The surface in question is a stretch of β-strands and adjoining loops on the YopX protein domain-containing protein from Brumimicrobium, where nonpolar and charged side chains lie side by side.

Target sequence: MILTIFILSRISLIMNRKYTGKYHDVDQNDIPFSVQFSMNVVFDSKMIFKGKVWEEVFSKKTDKFLSVKGFIDEDHISFIKQYPCFFSSDINGELIIDCSKPGHEVIYDGYWNEEKGIWEGEWEVEGETNLLGTDDVISDIYTGDFEMKMD

The starting design is a helical minibinder of 87 residues, which cannot be placed on the target with confidence.

Starting sequence: GAFAALLYEIEVIAERSDDPETRAMLARAARVVLRVRAGDTTGLSEEQLEAVRFLLERVRTPEGRRLYRRDPREFLRAAAIIAEGAR

Modelled complex:
């Protein structure tokens, strides 16, 4: 009885997890900022997870969750975070939302930091910029840091 | 290991493919990868095992995974080798 209850409790904890954390970026004036988020996911037997992310800035403005799919492999975590709407910042730093366009995919890769008891790593997203003096567009990669812990 | 990473990349690349034959091949490759993870290499050729090891090493890093997501041709060739003979 007690062992069975303990085993079922452990199985439940493995299947469902909540993480809270922050990602770090810079604004158009290179001023650092951070965004708090929570991530609620369900793992399968392959240690692949799916779930939702709530971000303090985007989700508060839009009342929409982001979706996430990823994996944990030993001390490595990786996930793709999908915004439901396209967004950008105007010249004043104001968030412009367009839900008629597909949102960004942001790739997260991190590792378990045993001394701090957190997951930490980097995010990456592909962006486009115009070549100076032309209408040509080039792809560029934007990166930043993140950390998160299981609640 | 990197088996979770490899199984995940198989799923991502399959979801992005609009070719049913490619998706079916990737499903067969995933079944072989699951066997190798479980330690069951019965009936697998050296070529299949080497392809599994090759992909495991390439998907260990974020850089390798990003490369395959942008251009999956090498991944698909190796996955086809892994899937060879799977039922």
């Amino acid at each position: 009885m007690i062992l069975t209850i303990f085993i079922l409790s452990r199985i439940s904890l493995i299947m469902n997890r909540k993480y809270t954390g922050k990602y770090h970026d810079v604004d158009q004036n290179d001023i650092p900022f951070s965004v708090q988020f929570s991530m609620n996911v369900v793992f399968d037997s392959k240690m692949i997870f799916k779930g939702k992310v709530w971000e303090e800035v985007f989700s508060k403005k839009t009342d929409k969750f982001l979706s996430v799919k990823g994996f944990i492999d030993e001390d490595h975590i990786s996930f793709i975070k999908q915004y439901p709407c396209f967004f950008s910042s105007d010249i004043n730093g104001e968030l412009i939302i367009d839900c008629s366009k597909p949102g960004h995919e942001v790739i997260y890769d991190g590792y378990w930091n045993e001394e701090k008891g957190i997951w930490e790593g980097e995010w990456e997203v592909e962006g486009e910029t115009n070549l100076l003096g032309t209408d040509d567009v080039i792809s560029d990669i934007y990166t930043g840091d993140f950390e998160m812990k299981m609640d | 290991g990197a088996f979770a990473a490899l199984l995940y990349e198989i799923e991502v690349i399959a979801e992005r493919s609009d070719d049913p034959e490619t998706r079916a091949m990737l499903a067969r490759a995933a079944r072989v990868v699951l066997r190798v993870r479980a330690g069951d290499t019965t009936g697998l050729s050296e070529e299949q095992l080497e392809a599994v090891r090759f992909l495991l090493e390439r998907v260990r890093t974020p850089e390798g995974r990003r490369l395959y997501r942008r251009d999956p041709r090498e991944f698909l060739r190796a996955a086809a080798i892994i899937a060879e003979g799977a039922r």

All structures and outcomes here reflect how a computer model sees the interface, and none comes from an experiment.

## Trial 1: G1->S

The binder's first residue, with no known contacts, gains a small polar side chain. Predicted binding is essentially unchanged. The placement stays uncertain, and the starting design remains the best design so far.

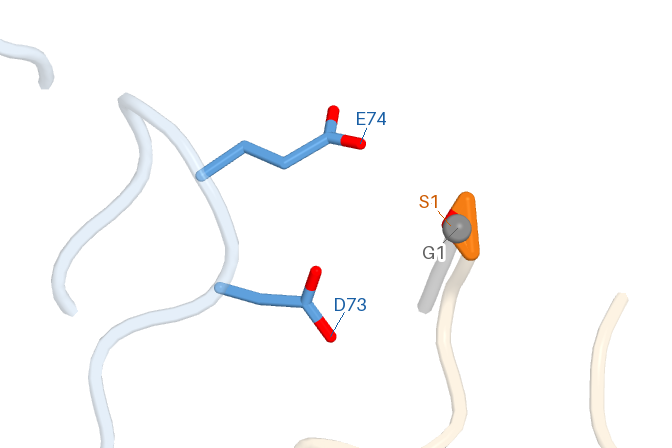
G1->S near target D73 and E74, with the old side chain gray, the new one orange and target residues blue. The close-ups each come from a single predicted structure, whose polar contacts are dashed; a bond that most other predictions lack is treated as absent in the text.

## Trial 2: E11->I

Binder E11, in helix 1 and still without a defined partner, becomes nonpolar. The substitution is predicted to diminish binding and is dropped. No reliable binding mode emerges to explain why.

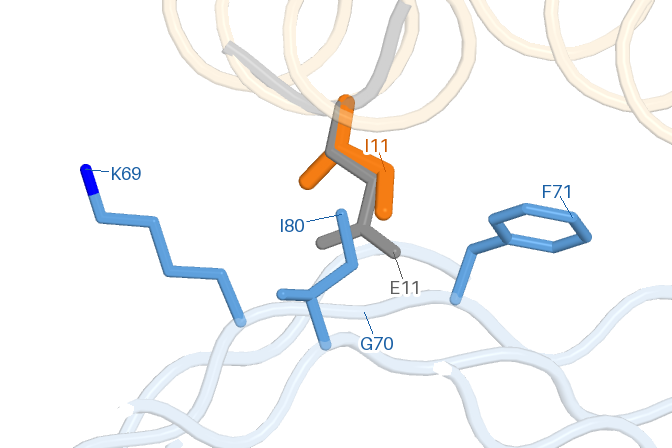
E11->I near target K69, G70, F71 and I80, with the old binder laid onto the new pose.

## Trial 3: E11->S

The same glutamate becomes a small, uncharged serine. This too is predicted to diminish binding, and E11 stays. The position of the binder is still unresolved, but both failures suggest that the charge or length of glutamate matters.

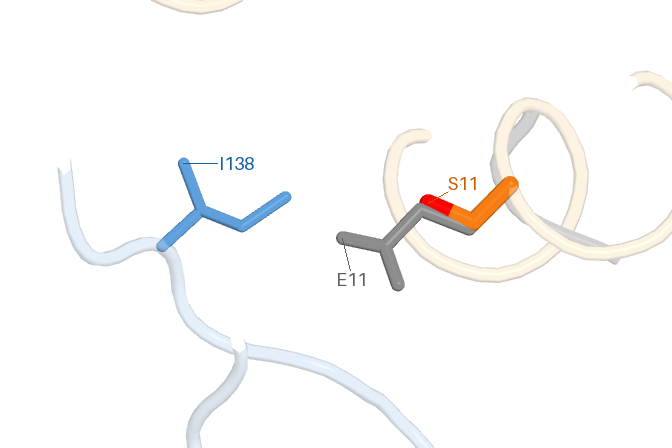
E11->S near target I138, with the old binder laid onto the new pose.

## Trial 4: F3->N

Binder F3, an aromatic residue at the start of helix 1 with no assignable contacts, gives way to asparagine. The change is predicted to boost binding and is kept. The binder now takes a recognizable position, with N3 grazing target D73. Asparagine often stabilizes the start of a helix, which may matter more than this faint contact.

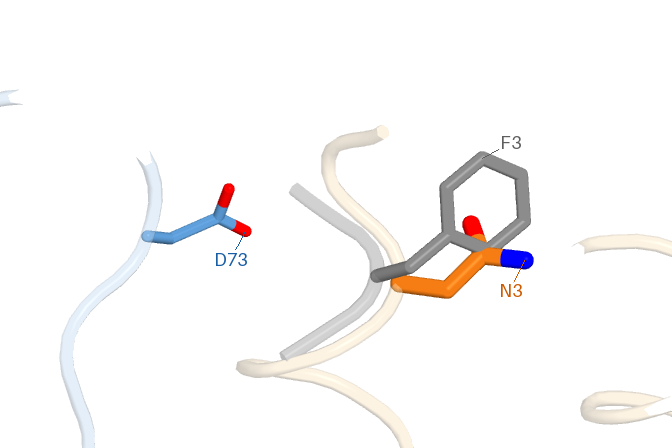
F3->N beside target D73.

## Trial 5: E11->D

In the best design so far, binder E11 forms a salt bridge with target K46 while lying near the like-charged D44. Shortening it to aspartate is predicted to diminish binding, so it is retained. With D11 the binder's placement becomes uncertain again. Charge alone seems insufficient: glutamate's reach, or its greater preference for a helix, probably counts too.

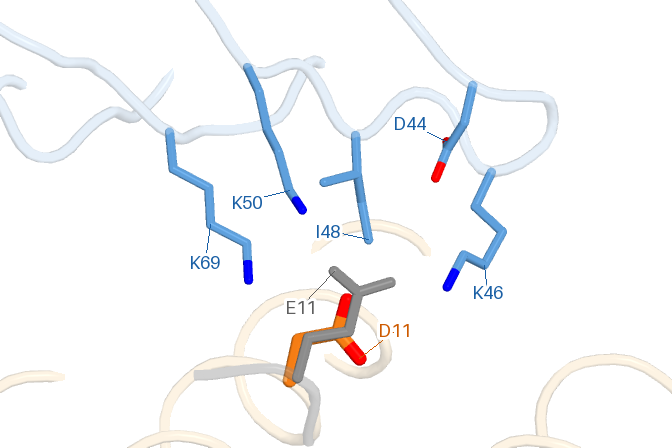
E11->D with target D44, K46, I48, K50 and K69.

## Trial 6: V12->L

Binder V12, in helix 1, has no consistent partner on the target. Leucine here is predicted to boost binding greatly and is carried forward. L12 only brushes target K69 and I80, but the backbone at binder A4 and A5 now hydrogen-bonds to target D73. Leucine reaches farther and suits a helix better than valine, so it may help seat the whole helix.

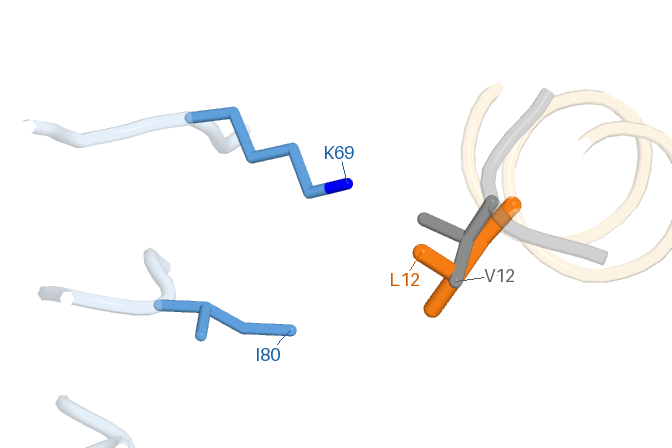
V12->L beside target K69 and I80.

## Trial 7: G1->S

Serine is tried again at binder G1, which now lies lightly against target I72, D73 and E74. This time it is predicted to boost binding, and it stays. S1 itself only skims D73. Elsewhere, the backbone of binder A2 bonds to D73, L12 settles against target I80, and binder R65 hydrogen-bonds to target H76. A substitution that did nothing earlier can apparently help once the binder has a defined position.

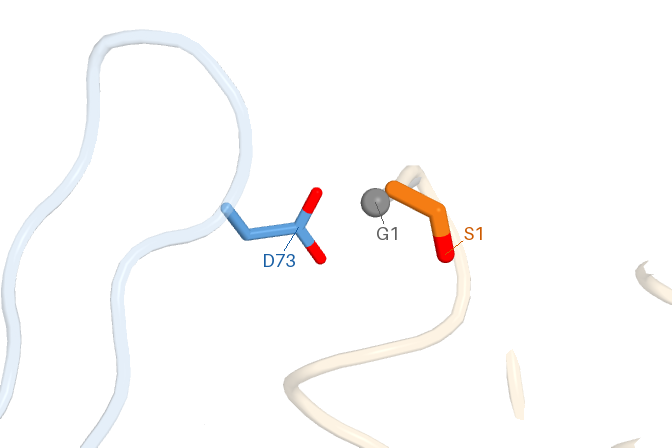
G1->S beside target D73.

## Trial 8: E11->Y

A bulky tyrosine replaces binder E11, which pairs with target K46 close to D44. The substitution is predicted to diminish binding sharply and is discarded. Y11 rests against target I48, but the salt bridge is gone, as is the bond from binder R65 to target H76. Nonpolar contact seems a poor exchange for a long acidic side chain, the only kind that has served well here.

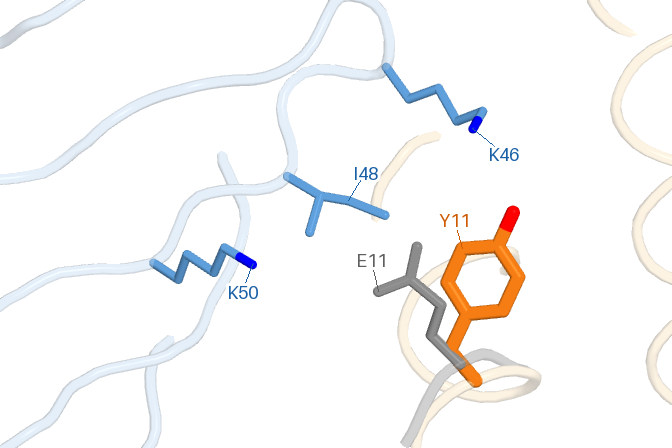
Y11 in place of E11, with target K46, I48 and K50.

## Trial 9: L12->I

Binder L12, nestled against target I80, becomes its isomer isoleucine. Even this is predicted to diminish binding greatly, so leucine stays. I12 leans on target K69 instead, and binder A2 loses its backbone bond to target D73. Isoleucine, like valine, branches next to the backbone, which suggests that this position depends on shape as well as hydrophobicity.

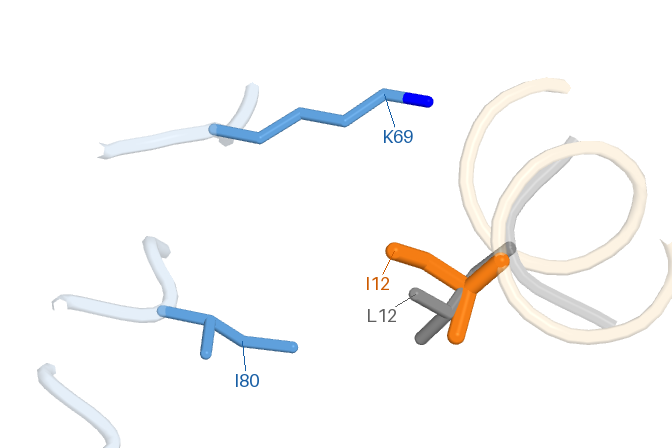
L12->I beside target K69 and I80.

## Trial 10: A30->E

Binder A30, in helix 2, makes no lasting contact with the target. A glutamate is predicted to boost binding and joins the best design so far. E30 forms a salt bridge with target K46, while binder E11 gains one with target K69. The added acid plausibly lets the binder satisfy both lysines at once.

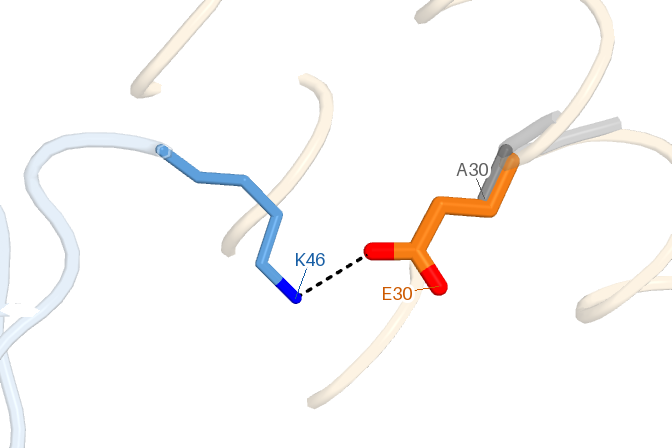
A30->E beside target K46.

## Trial 11: R16->E

This substitution reverses the charge of binder R16, which bridges from helix 1 to target E105. It is predicted to diminish binding and is set aside. E16 finds no stable partner, and the bridge from binder E11 to target K69 also disappears. The likely cost is the lost ion pairing.

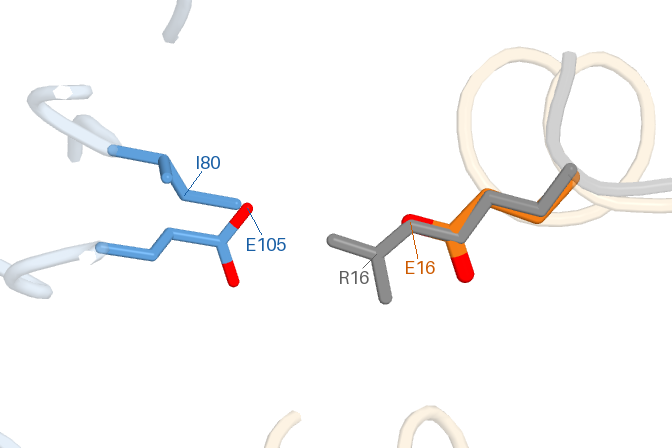
R16->E with target I80 and E105.

## Trial 12: S1->M

Binder S1, in glancing contact with target D73 and E74, becomes methionine. Predicted binding hardly moves, and serine is retained. M1 brushes the same residues, so a larger side chain seems to find nothing more to hold.

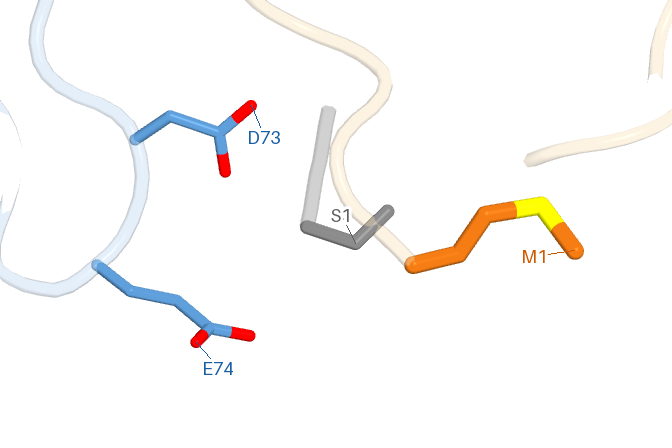
S1->M beside target D73 and E74.

## Trial 13: A4->P and R69->E

Binder A4 sits against target F71 and D73, while binder R69, in helix 4, lightly contacts target I80 and I107. Together, proline and glutamate are predicted to diminish binding severely, and neither is kept. P4 retains the packing of A4, and E69 still grazes I80. Binder R66 comes to rest on I107, but binder Y8 loses its hydrogen bond to the backbone of target K69. Proline lacks a backbone NH to offer D73, and the charge reversal may be unfavorable, but their effects cannot be separated.

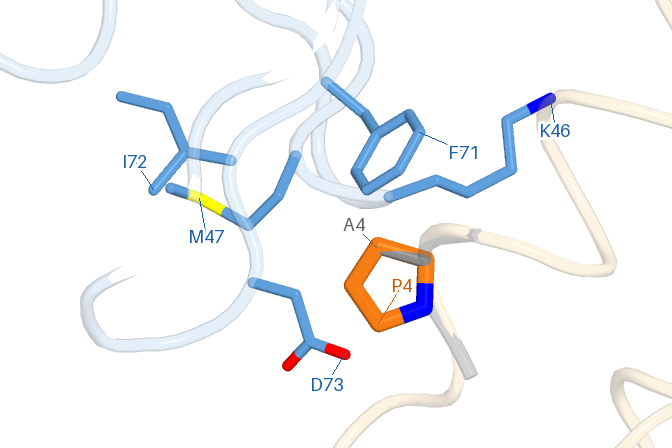
A4->P with target K46, M47, F71, I72 and D73.

## Trial 14: P62->L

Binder P62, in helix 4, lies against target D109. Leucine leaves predicted binding about level, so proline remains. L62 makes the same contact, suggesting some latitude in side-chain shape here.

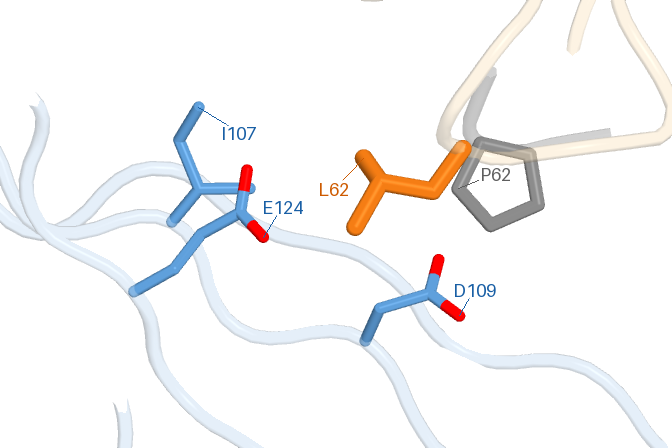
P62->L with target I107, D109 and E124.

## Trial 15: Y8->L

Binder Y8, in helix 1, covers target I48, K69, G70 and F71 and hydrogen-bonds to the K69 backbone. Leucine is predicted to diminish binding greatly and is rejected. L8 reaches only I48 and G70. Binder E11 switches from target K69 to K50, and binder A4 loses its packing against target D73. New contacts from binder R37 to target K46 do not compensate. Tyrosine's flat ring probably fits over the space left by glycine, while its hydroxyl can fix it to the strand.

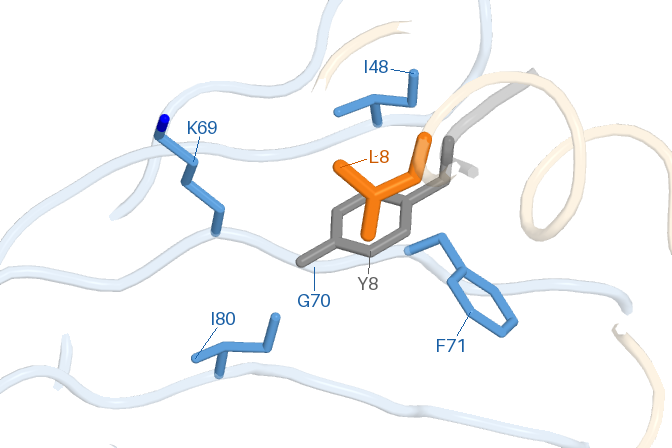
Y8->L with target I48, K69, G70, F71 and I80.

## Trial 16: A2->G and R60->K

Binder A2, in the opening loop, is now only in light contact with target D73, and binder R60, in helix 3, has no regular partner. The paired substitutions are predicted to boost binding, and both are adopted. G2 makes a backbone hydrogen bond to D73, and K60 just reaches target H76. Glycine's flexibility may ease that bond, though neither change is tested alone.

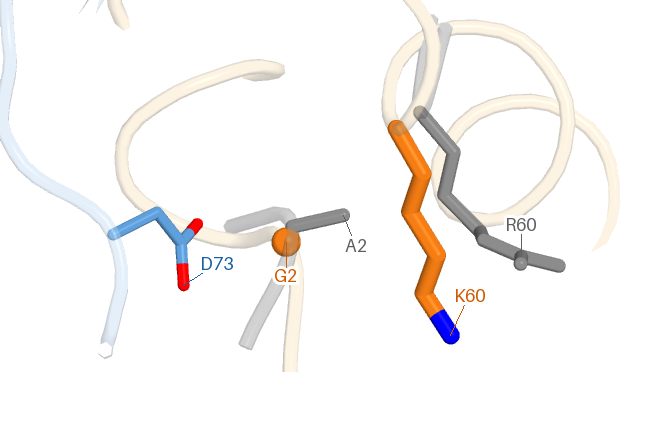
A2->G, made together with R60->K, beside target D73.

## Trial 17: R16->L

Binder R16, the salt-bridge partner of target E105, becomes leucine. The result is predicted to diminish binding, so arginine stays. L16 holds no persistent contact. Since a neutral residue also falls short, the loss with glutamate need not reflect repulsion: the attraction to E105 itself appears valuable.

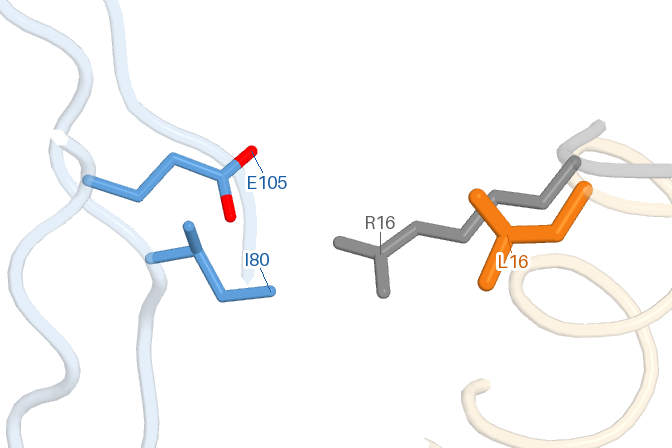
R16->L with target I80 and E105.

## Trial 18: Y8->T

Threonine offers a hydroxyl on a short side chain in place of binder Y8, which spans target I48 and K69 to F71. It is predicted to diminish binding steeply and is not kept. T8 contacts only F71. Binder L12 presses against target K69 and I80, but binder E11 nears the like-charged target D44, and binder N3 and A4 lose their backbone bonds to target D73. A hydroxyl without the ring's breadth and reach seems unable to hold the helix in place.

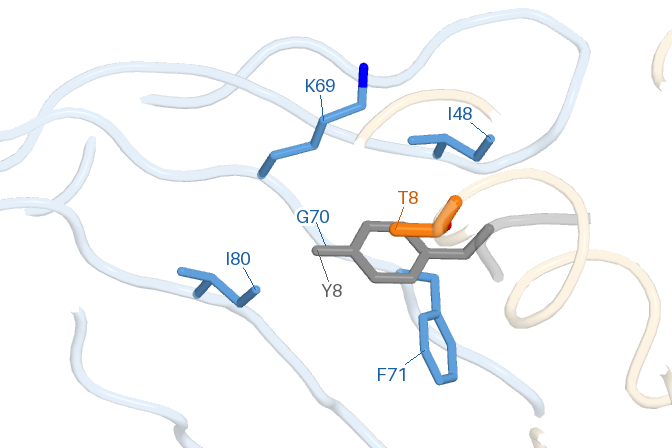
Y8->T with target I48, K69, G70, F71 and I80.

## Trial 19: Y8->V

Valine now replaces binder Y8, with its broad packing and its bond to the target K69 backbone. This is predicted to diminish binding drastically, and tyrosine is retained. The binder can no longer be placed reliably, supporting the view that Y8 anchors the interface.

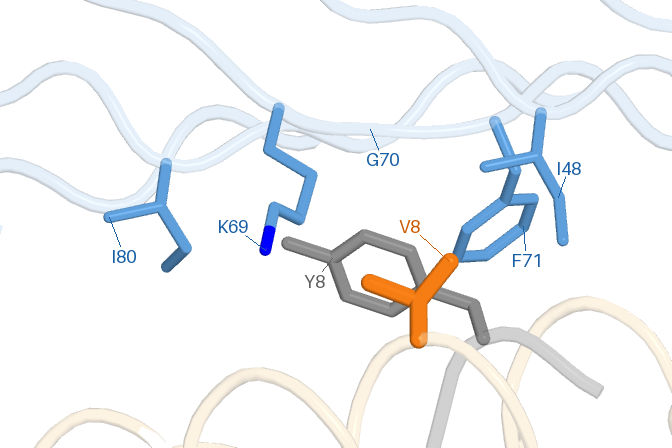
Y8->V with target I48, K69, G70, F71 and I80.

## The resulting design

The best design overall comes from trial 16 and carries G1->S, A2->G, F3->N, V12->L, A30->E and R60->K. It has a confidently modelled interface and is predicted to bind far better than the starting design.

Final sequence: SGNAALLYEIELIAERSDDPETRAMLARAERVVLRVRAGDTTGLSEEQLEAVRFLLERVKTPEGRRLYRRDPREFLRAAAIIAEGAR

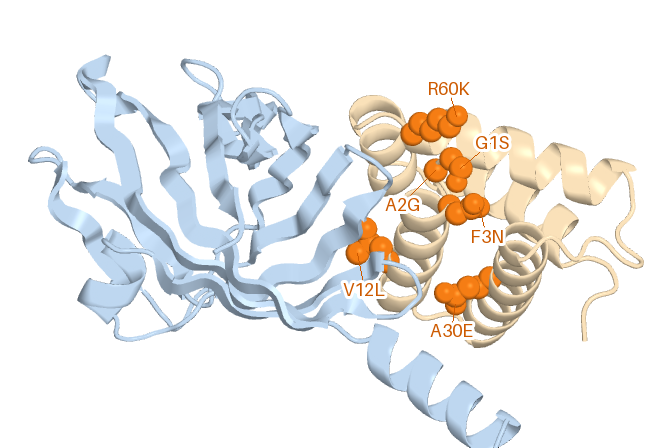
The whole final complex, with the target pale blue, the binder pale orange and side chains that differ from the start as orange spheres.

## What this target wants

The predictions favor a helix anchored by tyrosine at binder position 8, lying across target I48, K69, G70 and F71 and bonded to the K69 backbone. The binder's N-terminus adds backbone hydrogen bonds, from S1 to target E74 and from G2, N3, A4 and A5 to target D73, with the small alanines lying against F71. Leucine is preferred at position 12, although it is not among the final model's firm contacts and may act by positioning the helix.

Around this core, the predictions favor complementary charges on long side chains: glutamates at binder 11 and 30 for target K46 and K69, and arginine at 16 for target E105. The final model also pairs binder E15 with target K69, R65 with D109 and R66 with E124, and R65 further contacts target F71, H76 and S78. These residues are not tested by substitution.

Binder positions 1 and 62 appear to allow some variation. The predictions argue against smaller, nonaromatic residues at 8, β-branched residues at 12, shortening or neutralizing E11, removing the positive charge at 16, and combining proline at 4 with glutamate at 69.